A tryptophan on one of the target's helices sits in the middle of this binding site, among nonpolar side chains and beside an exposed strand edge. The target was an IS200/IS605 family transposase from Candidatus Cloacimonadota, possibly just one domain of it, and the binder was a helical minibinder of 71 residues. All structures and binding effects here were computed, not measured, and may be mistaken.

Target sequence: MPKHSLKICWFHIIWSTKNRIPFFQDKKKCVQVTKIIKNICLENNIYFKIGHINPEHIHILVDLPVDLTIKRMMQLIKGISSHTINESLMFKQKFSWARGYAAFSVSESQLDKVIHYIKNQDEHHRRMSFREEWELFCRKYLETVKTVKVATSSKIPPDESGG

Starting binder: NEEDKRQLSQLVSFGREMGIPVKEIVKFLLEAFEYADRDQVRKEFDKLRNSGDLSPEEREQVSKGMKEISQ

Folding the sequences together gives this model.
């Protein structure tokens, strides 16, 4: 259960299986792994909003508690889940996560868009490859840094001066 | 700006982890050099060059990118 706090830190987090092995082609196993991750979050006071497991990469949206760093949270999630997956003999070969992850802060105004994006991962990947998805994240990054650069150039707002 | 540096680093490392071709990562870094913190972009090129898993072709792609941002 999330704490009632004035500090809410939403993160959209993405990581992959080791060597991008597509372990998660069976949706039943995706449900099982999602349950494992949800339980880890519950036990560590991490609020799990939503997640989706693609064959070789995972998306989650979480509210990071004030007493954990992103690094520590990911150590808990990846470490305990890989152990649990292997203990359950879910796969014939040893399961491992890849090292690393991407974590993007999410504003309250963008929360619904991110939730929708994660819910529709199956549809997105029918139409776009992971390479195209990575390019989308890169484009959004570039738009963000470009907007900051334009704002610091001290332009007169168009509505009030030009239009 | 520290958040922008962190996100740049994470996109590069995530792309490498997920198997994005090195040339596409170099292309992204070149685009980022125009708008993002230039020293951070140089750091990302250095990390990519030193990753140890690059083919000779990939090393050439990184080297060409680094040469471009040096001028």
């Amino acid at each position: 259960m999330p704490k009632h706090s004035l500090k809410i830190c939403w993160f959209h987090i993405i990581w992959s299986t080791k060597n991008r092995i597509p372990f998660f082609q069976d949706k039943k196993k995706c449900v099982q792994v999602t349950k494992i991750i949800k339980n880890i979050c519950l036990e560590n006071n991490i609020y799990f909003k939503i997640g989706h497991i693609n064959p070789e990469h995972i998306h989650i949206l979480v509210d990071l508690p004030v007493d954990l760093t992103i690094k520590r949270m990911m150590q808990l999630i990846k470490g305990i889940s890989s152990h649990t997956i292997n203990e359950s003999l879910m796969f014939k070969q040893k399961f491992s996560w890849a090292r690393g992850y991407a974590a993007f802060s999410v504003s309250e105004s963008q929360l619904d868009k991110v939730i929708h994006y994660i819910k529709n991962q199956d549809e997105h990947h029918r139409r776009m490859s992971f390479r195209e998805e990575w390019e989308l994240f890169c484009r959004k990054y570039l738009e963000t840094v470009k907007t900051v650069k334009v704002a610091t150039s001290s332009k007169i707002p168009p509505d009030e001066s030009g239009g | 700006n520290e958040e922008d540096k962190r996100q740049l680093s994470q996109l590069v490392s995530f792309g490498r982890e997920m198997g994005i071709p090195v040339k596409e990562i170099v292309k992204f870094l070149l685009e980022a050099f125009e708008y993002a913190d230039r020293d951070q972009v140089r750091k990302e090129f250095d990390k990519l060059r030193n990753s140890g898993d690059l083919s000779p072709e990939e090393r050439e792609q990184v080297s060409k990118g680094m040469k471009e941002i040096s001028q």

At the start, binder helix 1 ran along target Ala102 to Ser105, while helices 1 and 2 together covered target Trp134 and Tyr141. Each design was made from, and compared with, the best one so far, called the working design.

## Design 1: positions 14, 18 and 24

Phe14→Leu + Met18→Asn + Glu24→Ser left the binder's predicted hold on the target tighter than at the start. In helix 1, Leu14 kept the phenylalanine's contacts with target Ile14, Ala102, Phe130 and Trp134. Asn18 made side-chain hydrogen bonds to target Ser16 and Arg20, which methionine could not. In helix 2, Ser24 replaced a salt bridge to target Arg131 with a hydrogen bond and removed a negative charge near target Glu135. Better polar matching may have helped, though no single mutation could be credited. All three were carried forward.

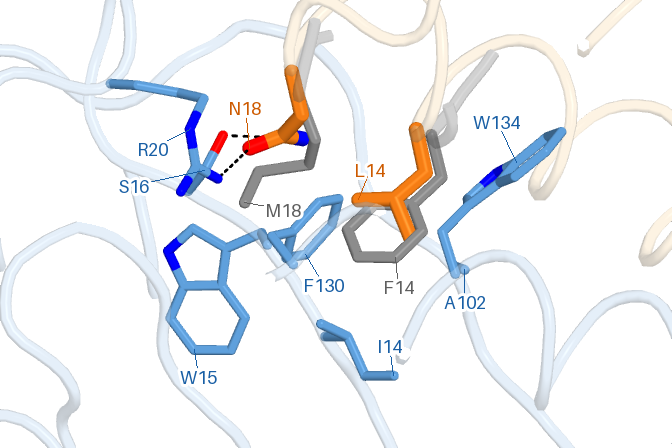
Phe14→Leu and Met18→Asn, with old side chains in gray, new ones in orange, and target residues including Ser16, Arg20, Phe130 and Trp134 in blue. Here and below, any dashes link polar atoms that lie close in one sampled model; only those that persist from model to model count as bonds in the text.

## Design 2: position 4

Asp4→Leu rendered the binder far less potent in predicted binding than the working design. Asp4, early in helix 1, had touched target Val145 and made a backbone hydrogen bond to Tyr141. The mutant could not be placed reliably on the target, so no contacts explained the loss.

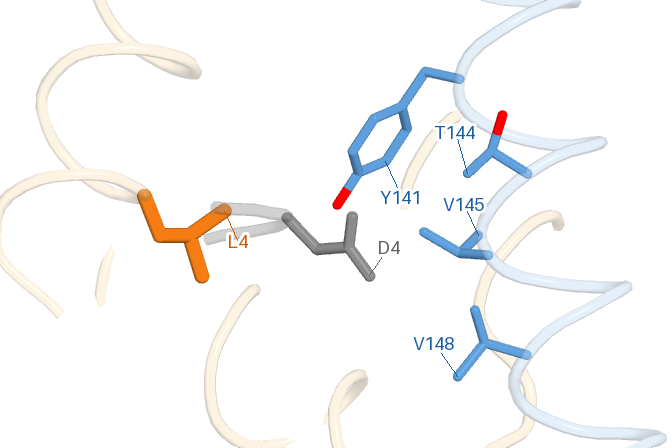
Asp4→Leu laid onto the earlier design's pose, near target Tyr141 and Val145.

## Design 3: positions 6, 25 and 35

Arg6→Gly + Ile25→Asn + Tyr35→His seemed to hurt modelled binding badly. Arg6 in helix 1 had hydrogen-bonded to the backbone of target Ala103. In helix 2, Ile25 had rested on target Trp134, and Tyr35 on target Val145 and Lys146. No dependable complex emerged. Glycine can weaken a helix and asparagine is a poor cover for an aromatic ring, so several causes were plausible.

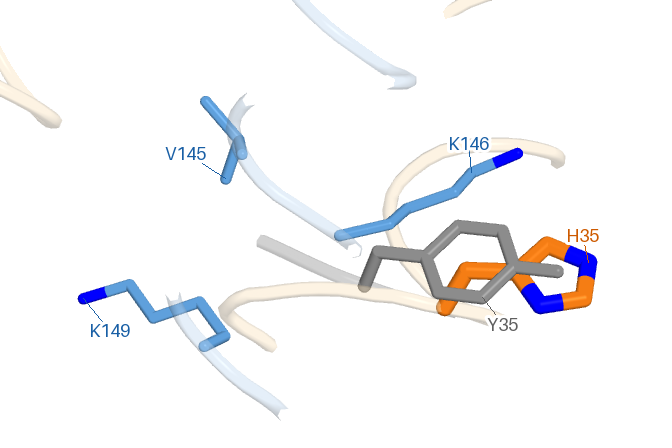
Tyr35→His with target Val145, Lys146 and Lys149.

## Design 4: positions 4 and 8

Asp4→Leu + Leu8→His yielded a binder predicted to grip the target more firmly, and it became the working design. Leu4 lay against target Tyr141 and Val145, a suitable patch for a nonpolar side chain. His8, one helical turn along, kept the contact that Leu8 had made with Tyr141, while binder Ala36 lost its own.

Since Asp4→Leu alone had fared so poorly, His8 made the difference in this background. The contacts did not show why, and His8 was never tried without Leu4.

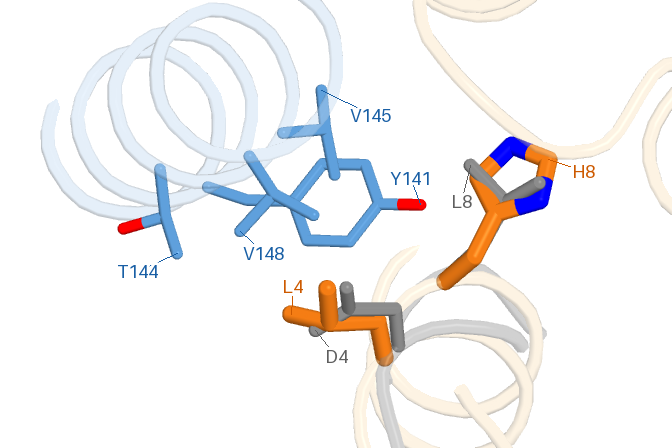
Asp4→Leu and Leu8→His with target Tyr141, Thr144, Val145 and Val148.

## Design 5: positions 8, 17 and 18

His8→Leu + Glu17→Asp + Asn18→Gln left the computed hold far looser, with no trustworthy binding position. These helix 1 mutations altered His8's contact with target Tyr141, Glu17's salt bridge to target Arg99, and Asn18's hydrogen bonds to target Ser16 and Arg20. They also restored the Leu4 and Leu8 pairing of design 2, which might have been enough, although the longer amide at 18 could have contributed.

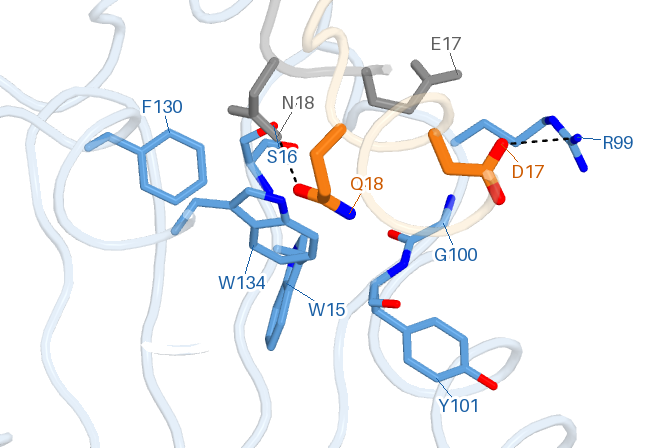
Asn18→Gln and Glu17→Asp with target residues including Ser16, Arg99, Gly100 and Phe130.

## Design 6: positions 11, 25 and 28

Leu11→Tyr + Ile25→Phe + Phe28→Asn was predicted to make the binder much less potent. Leu11 in helix 1 had nestled among target Phe104, Phe137, Cys138 and Tyr141. Ile25 and Phe28 in helix 2 had covered target Trp134, with Phe28 also reaching Cys138, Tyr141 and Leu142. The new arrangement was uncertain, but crowding at 11 and 25 or lost nonpolar surface at 28 could have spoiled the fit.

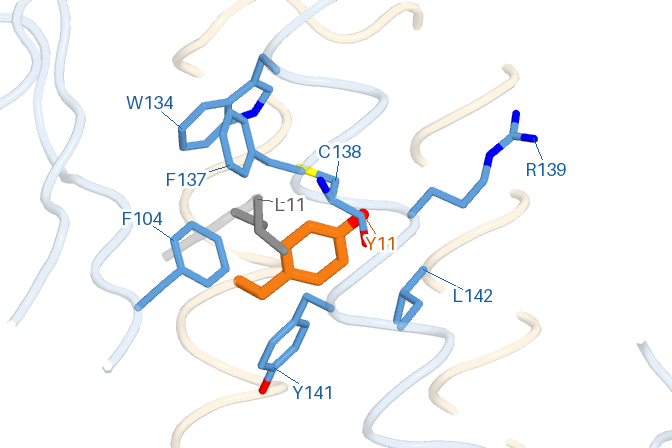
Leu11→Tyr with target residues including Phe104, Phe137, Cys138 and Tyr141.

## Design 7: positions 7 and 28

Gln7→Arg + Phe28→Met appeared very damaging to predicted binding. Gln7 in helix 1 had lain against target Phe104 and Tyr141, and Phe28 across the target helix bearing Trp134. A longer, charged side chain at 7 or the loss of a rigid ring at 28 may have been responsible, but there was no reliable structure to inspect.

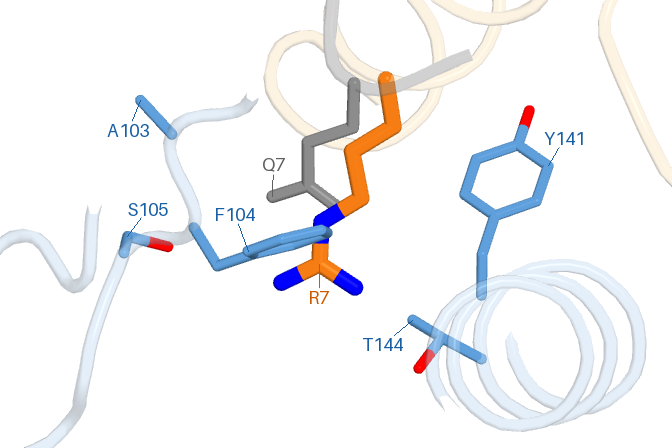
Gln7→Arg laid onto the earlier design's pose, near target Phe104, Ser105 and Tyr141.

## Design 8: position 13

Ser13→Lys yielded a binder expected to grip far less firmly than the working design. Ser13 in helix 1 had only grazed target Gly100, whereas lysine settled against it. Further along the helix, binder Arg6 lost its contact with target Ile70 and its hydrogen bond to the Ala103 backbone. The bulkier residue may have shifted the helix, though these changes did not clearly account for so large a drop.

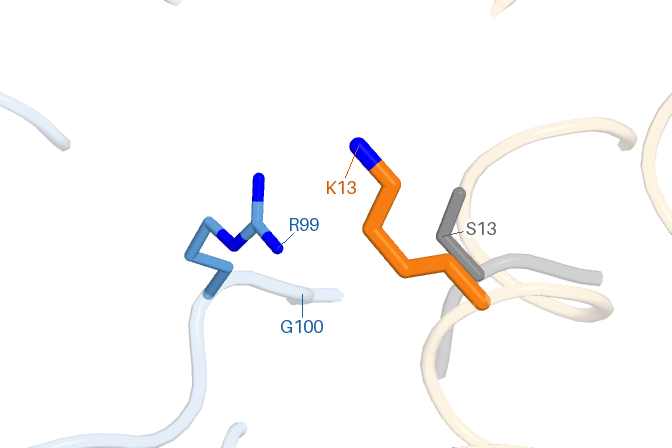
Ser13→Lys with target Arg99 and Gly100.

## Design 9: positions 14 and 15

Leu14→Gln + Gly15→Leu greatly loosened the predicted hold, and the binder found no convincing placement. In helix 1, Leu14 had sat against target Ile14, Phe130 and Trp134, and Gly15 had just brushed Trp134. Glutamine probably suited that greasy pocket poorly, and there may have been no room for leucine at 15.

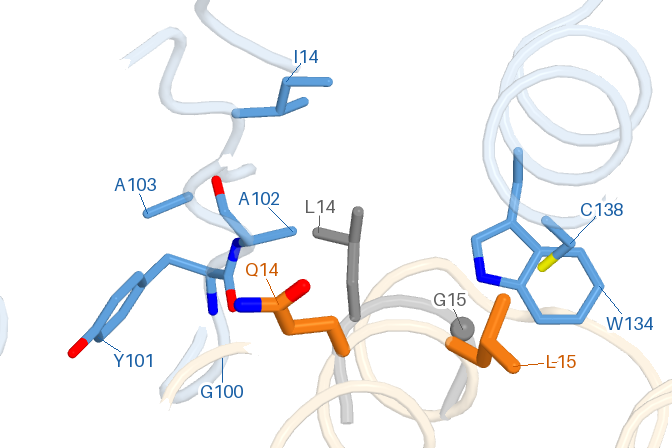
Leu14→Gln and Gly15→Leu laid onto the earlier design's pose, near target Ile14, Ala102, Trp134 and Cys138.

## Design 10: positions 4 and 20

Leu4→Ala + Ile20→Leu rendered the binder less potent in the prediction. Ala4 hardly reached target Tyr141 and no longer met Val145, while Leu20, in the loop after helix 1, kept isoleucine's contacts with target Arg131 and Trp134. Binder Glu3 and Arg6 lost their hydrogen bonds to the target strand, and new contacts, including a salt bridge from binder Glu17 to target Lys18, did not compensate. Reduced packing at 4 was a plausible cause, but it was not isolated.

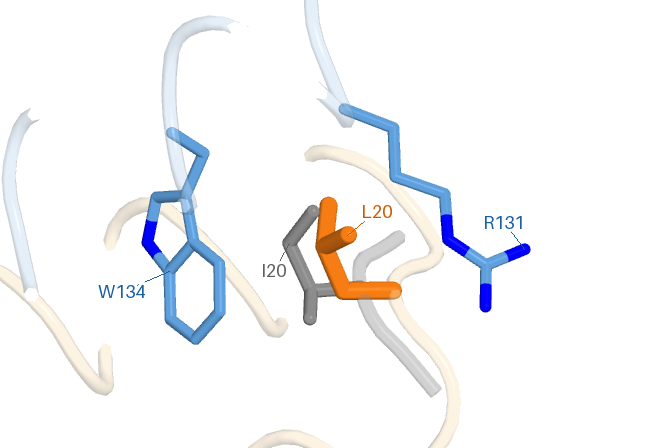
Ile20→Leu with target Arg131 and Trp134.

## Design 11: position 17

Glu17→Asp seemed to help computed binding and was carried forward. Near the end of helix 1, glutamate had leaned on target Arg99 and formed a salt bridge with it. Aspartate instead touched target Ala98 and hydrogen-bonded to the backbone of Gly100. A short, less flexible acid engaging the loop's backbone may have been worth more than the salt bridge. The result also suggested that the trouble in design 5 came from its other mutations.

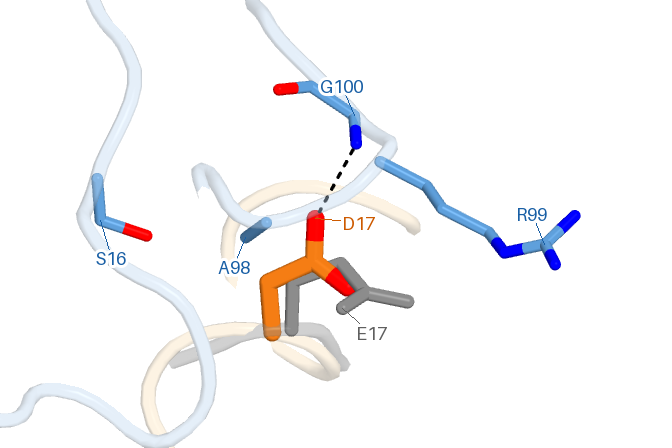
Glu17→Asp with target Ser16, Ala98, Arg99 and Gly100.

## Design 12: positions 25 and 34

Ile25→Arg + Glu34→Lys gave a binder modelled to grip far less firmly than the new working design. In helix 2, Ile25 had covered target Trp134, and Glu34 had made a backbone hydrogen bond to target Lys149. No credible complex was obtained. A charge against the tryptophan or a charge reversal near the lysine could each have hurt, and this design alone could not separate them.

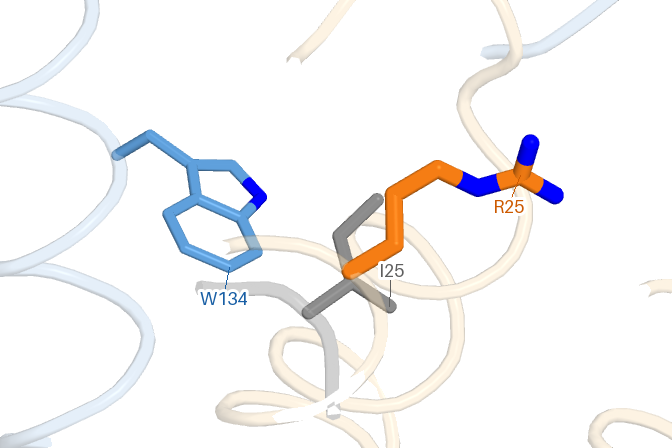
Ile25→Arg laid onto the earlier design's pose, beside target Trp134.

## Design 13: positions 13, 34 and 46

Ser13→Asp + Glu34→Lys + Asp46→Asn left the predicted hold about as it was, and none was kept. Asp13 skimmed target Gly100, where serine had no lasting contact, and position 46 in helix 3 stayed off the interface. Lys34 retained the bond to target Lys149, as might be expected of one made through the backbone. Binder Gln7 and His8 gained hydrogen bonds to target Ala103 and Tyr141 respectively, while binder Glu3 and Arg6 lost theirs, perhaps an even trade.

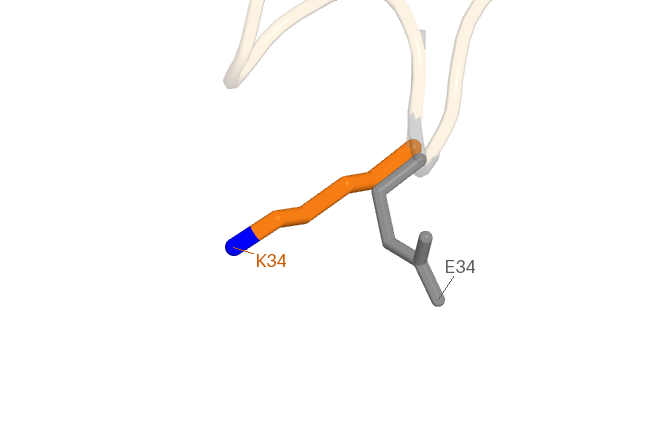
Glu34→Lys, with no target residue close enough to be drawn.

## Design 14: positions 1 and 33

Asn1→Ser + Phe33→Tyr made the binder far less potent in the calculation, with no well-defined bound position. Neither Asn1 at the amino terminus nor Phe33 in helix 2 had been in steady contact with the target, so the interface did not explain this. One possibility was that the added hydroxyl at 33 disturbed the binder's own fold.

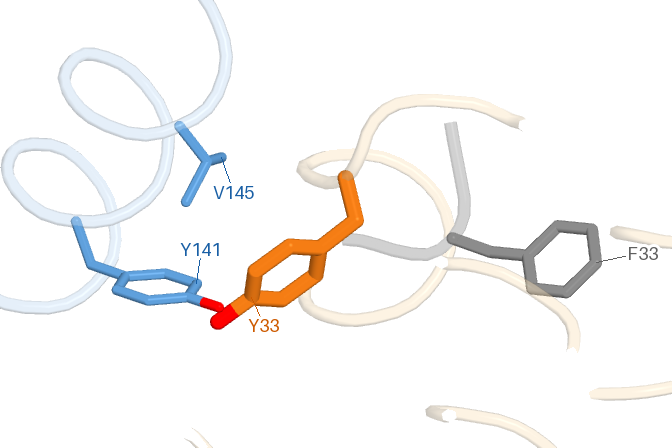
Phe33→Tyr laid onto the earlier design's pose, with target Tyr141 and Val145.

## Design 15: positions 34 and 58

Glu34→Lys + Glu58→Asp looked roughly neutral for predicted binding and was not adopted. Lys34 again kept the backbone bond to target Lys149, and position 58 in helix 4 made no steady contact before or after. Binder Gln7 replaced Arg6 in bonding to target Ala103, binder His8 bonded to target Tyr141, and binder Arg38 came near the like charge of Lys149, with no evident net effect.

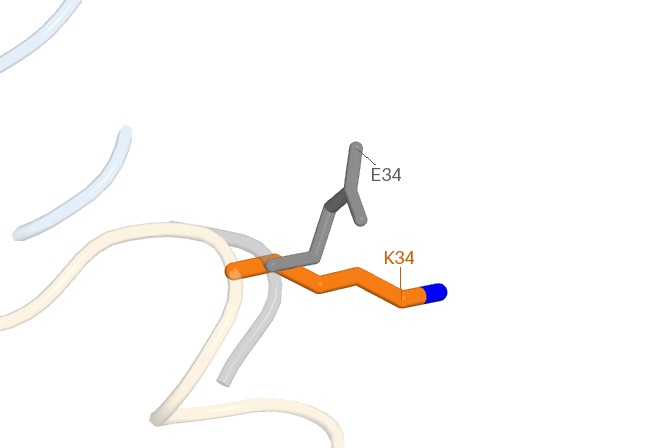
Glu34→Lys, with no target residue within drawing range.

## Design 16: position 25

Ile25→Arg yielded a binder with a far weaker predicted grip, and it could not be positioned with confidence. This mutation was therefore enough to reproduce the loss seen in design 12. Isoleucine had offered target Trp134 a compact nonpolar surface, which a long, charged side chain probably could not supply in the same space.

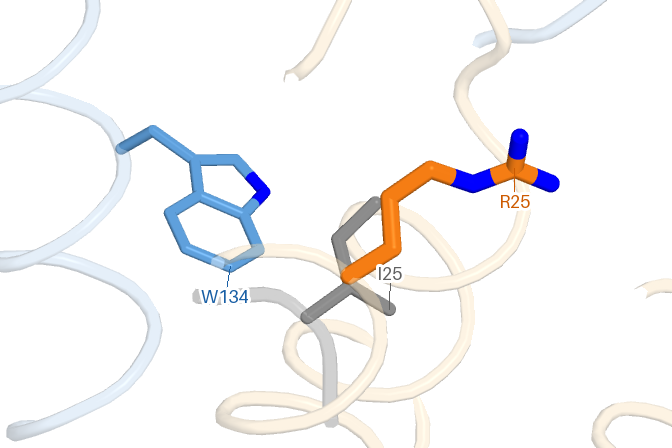
Ile25→Arg overlaid on the earlier design's pose, with target Trp134.

## Design 17: positions 17 and 32

Asp17→Asn + Ala32→Thr left the modelled hold much looser. Asn17 hydrogen-bonded to the backbone of target Arg99, giving up aspartate's contacts with Ala98 and Gly100. In helix 2, Ala32 had lightly touched target Tyr141 and Leu142. Thr32 pressed on Tyr141, and binder Phe28 and Glu31 both lost contact with Leu142. Either the neutral amide fitted the loop less well or threonine pushed helix 2 aside, or possibly both.

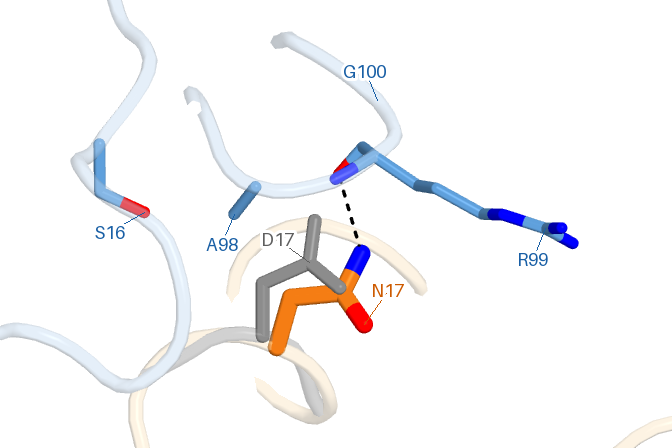
Asp17→Asn with target Ser16, Ala98, Arg99 and Gly100.

## Design 18: position 34

Glu34→Lys was predicted to leave the binder about as potent as the working design, and it was not kept. The backbone bond to target Lys149 persisted, and the hydrogen bonds of binder Arg6, Gln7 and His8 rearranged as in design 15. The charge at 34 appeared to matter little, which supported Ile25→Arg as the cause in design 12.

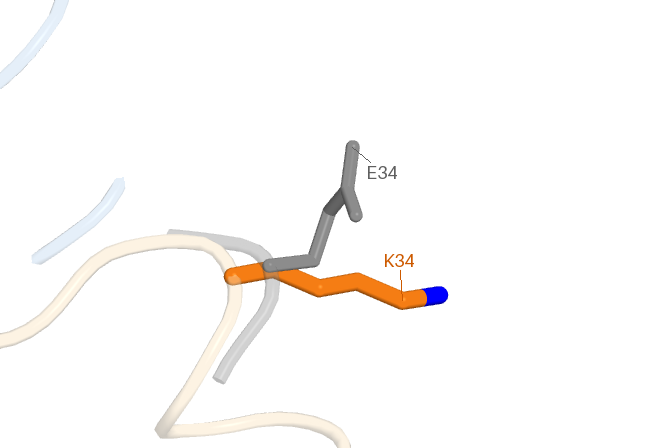
Glu34→Lys, with no target residue near enough to show.

## What the target wants from a binder

The best binder was design 11, predicted to bind far better than the start and modelled with a confident interface. It carried Asp4→Leu + Leu8→His + Phe14→Leu + Glu17→Asp + Met18→Asn + Glu24→Ser.

Final binder: NEELKRQHSQLVSLGRDNGIPVKSIVKFLLEAFEYADRDQVRKEFDKLRNSGDLSPEEREQVSKGMKEISQ

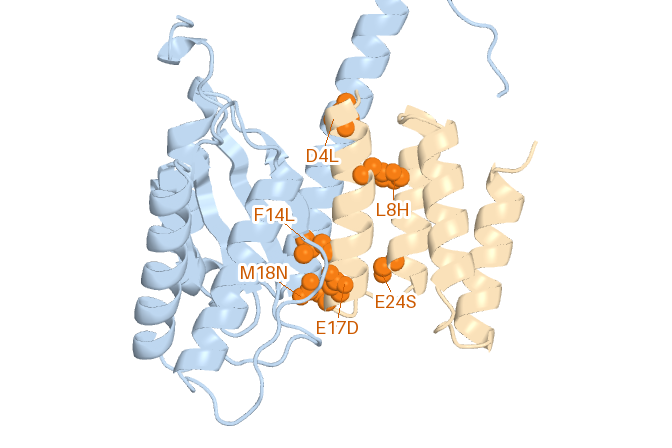
The whole final complex, with the target in pale blue, the binder in pale orange, and side chains that differ from the start as orange spheres.

The predictions favored a nonpolar core of binder Leu11, Leu14, Ile20, Ile25 and Phe28 over the target surface around Phe130, Trp134, Cys138 and Tyr141. Every design that put a polar or charged residue into this core fared far worse, although only Ile25→Arg was tested alone. Near target Tyr141 and Val145, they favored binder Leu4 paired with histidine at 8 and disfavored leucine at both.

At the rim, they favored short polar side chains on the binder: Asp17 for the backbone of target Gly100 and, as part of a joint change, Asn18 for target Ser16 and Arg20 and Ser24 for target Arg131. Binder Glu3, Arg6 and Gln10 supplied hydrogen bonds to the target strand, while position 34 accepted either charge. The predictions argued against lysine at binder position 13 and against the pairs Asp17→Asn + Ala32→Thr and Asn1→Ser + Phe33→Tyr, the latter a sign that even residues without target contacts may not be free to change.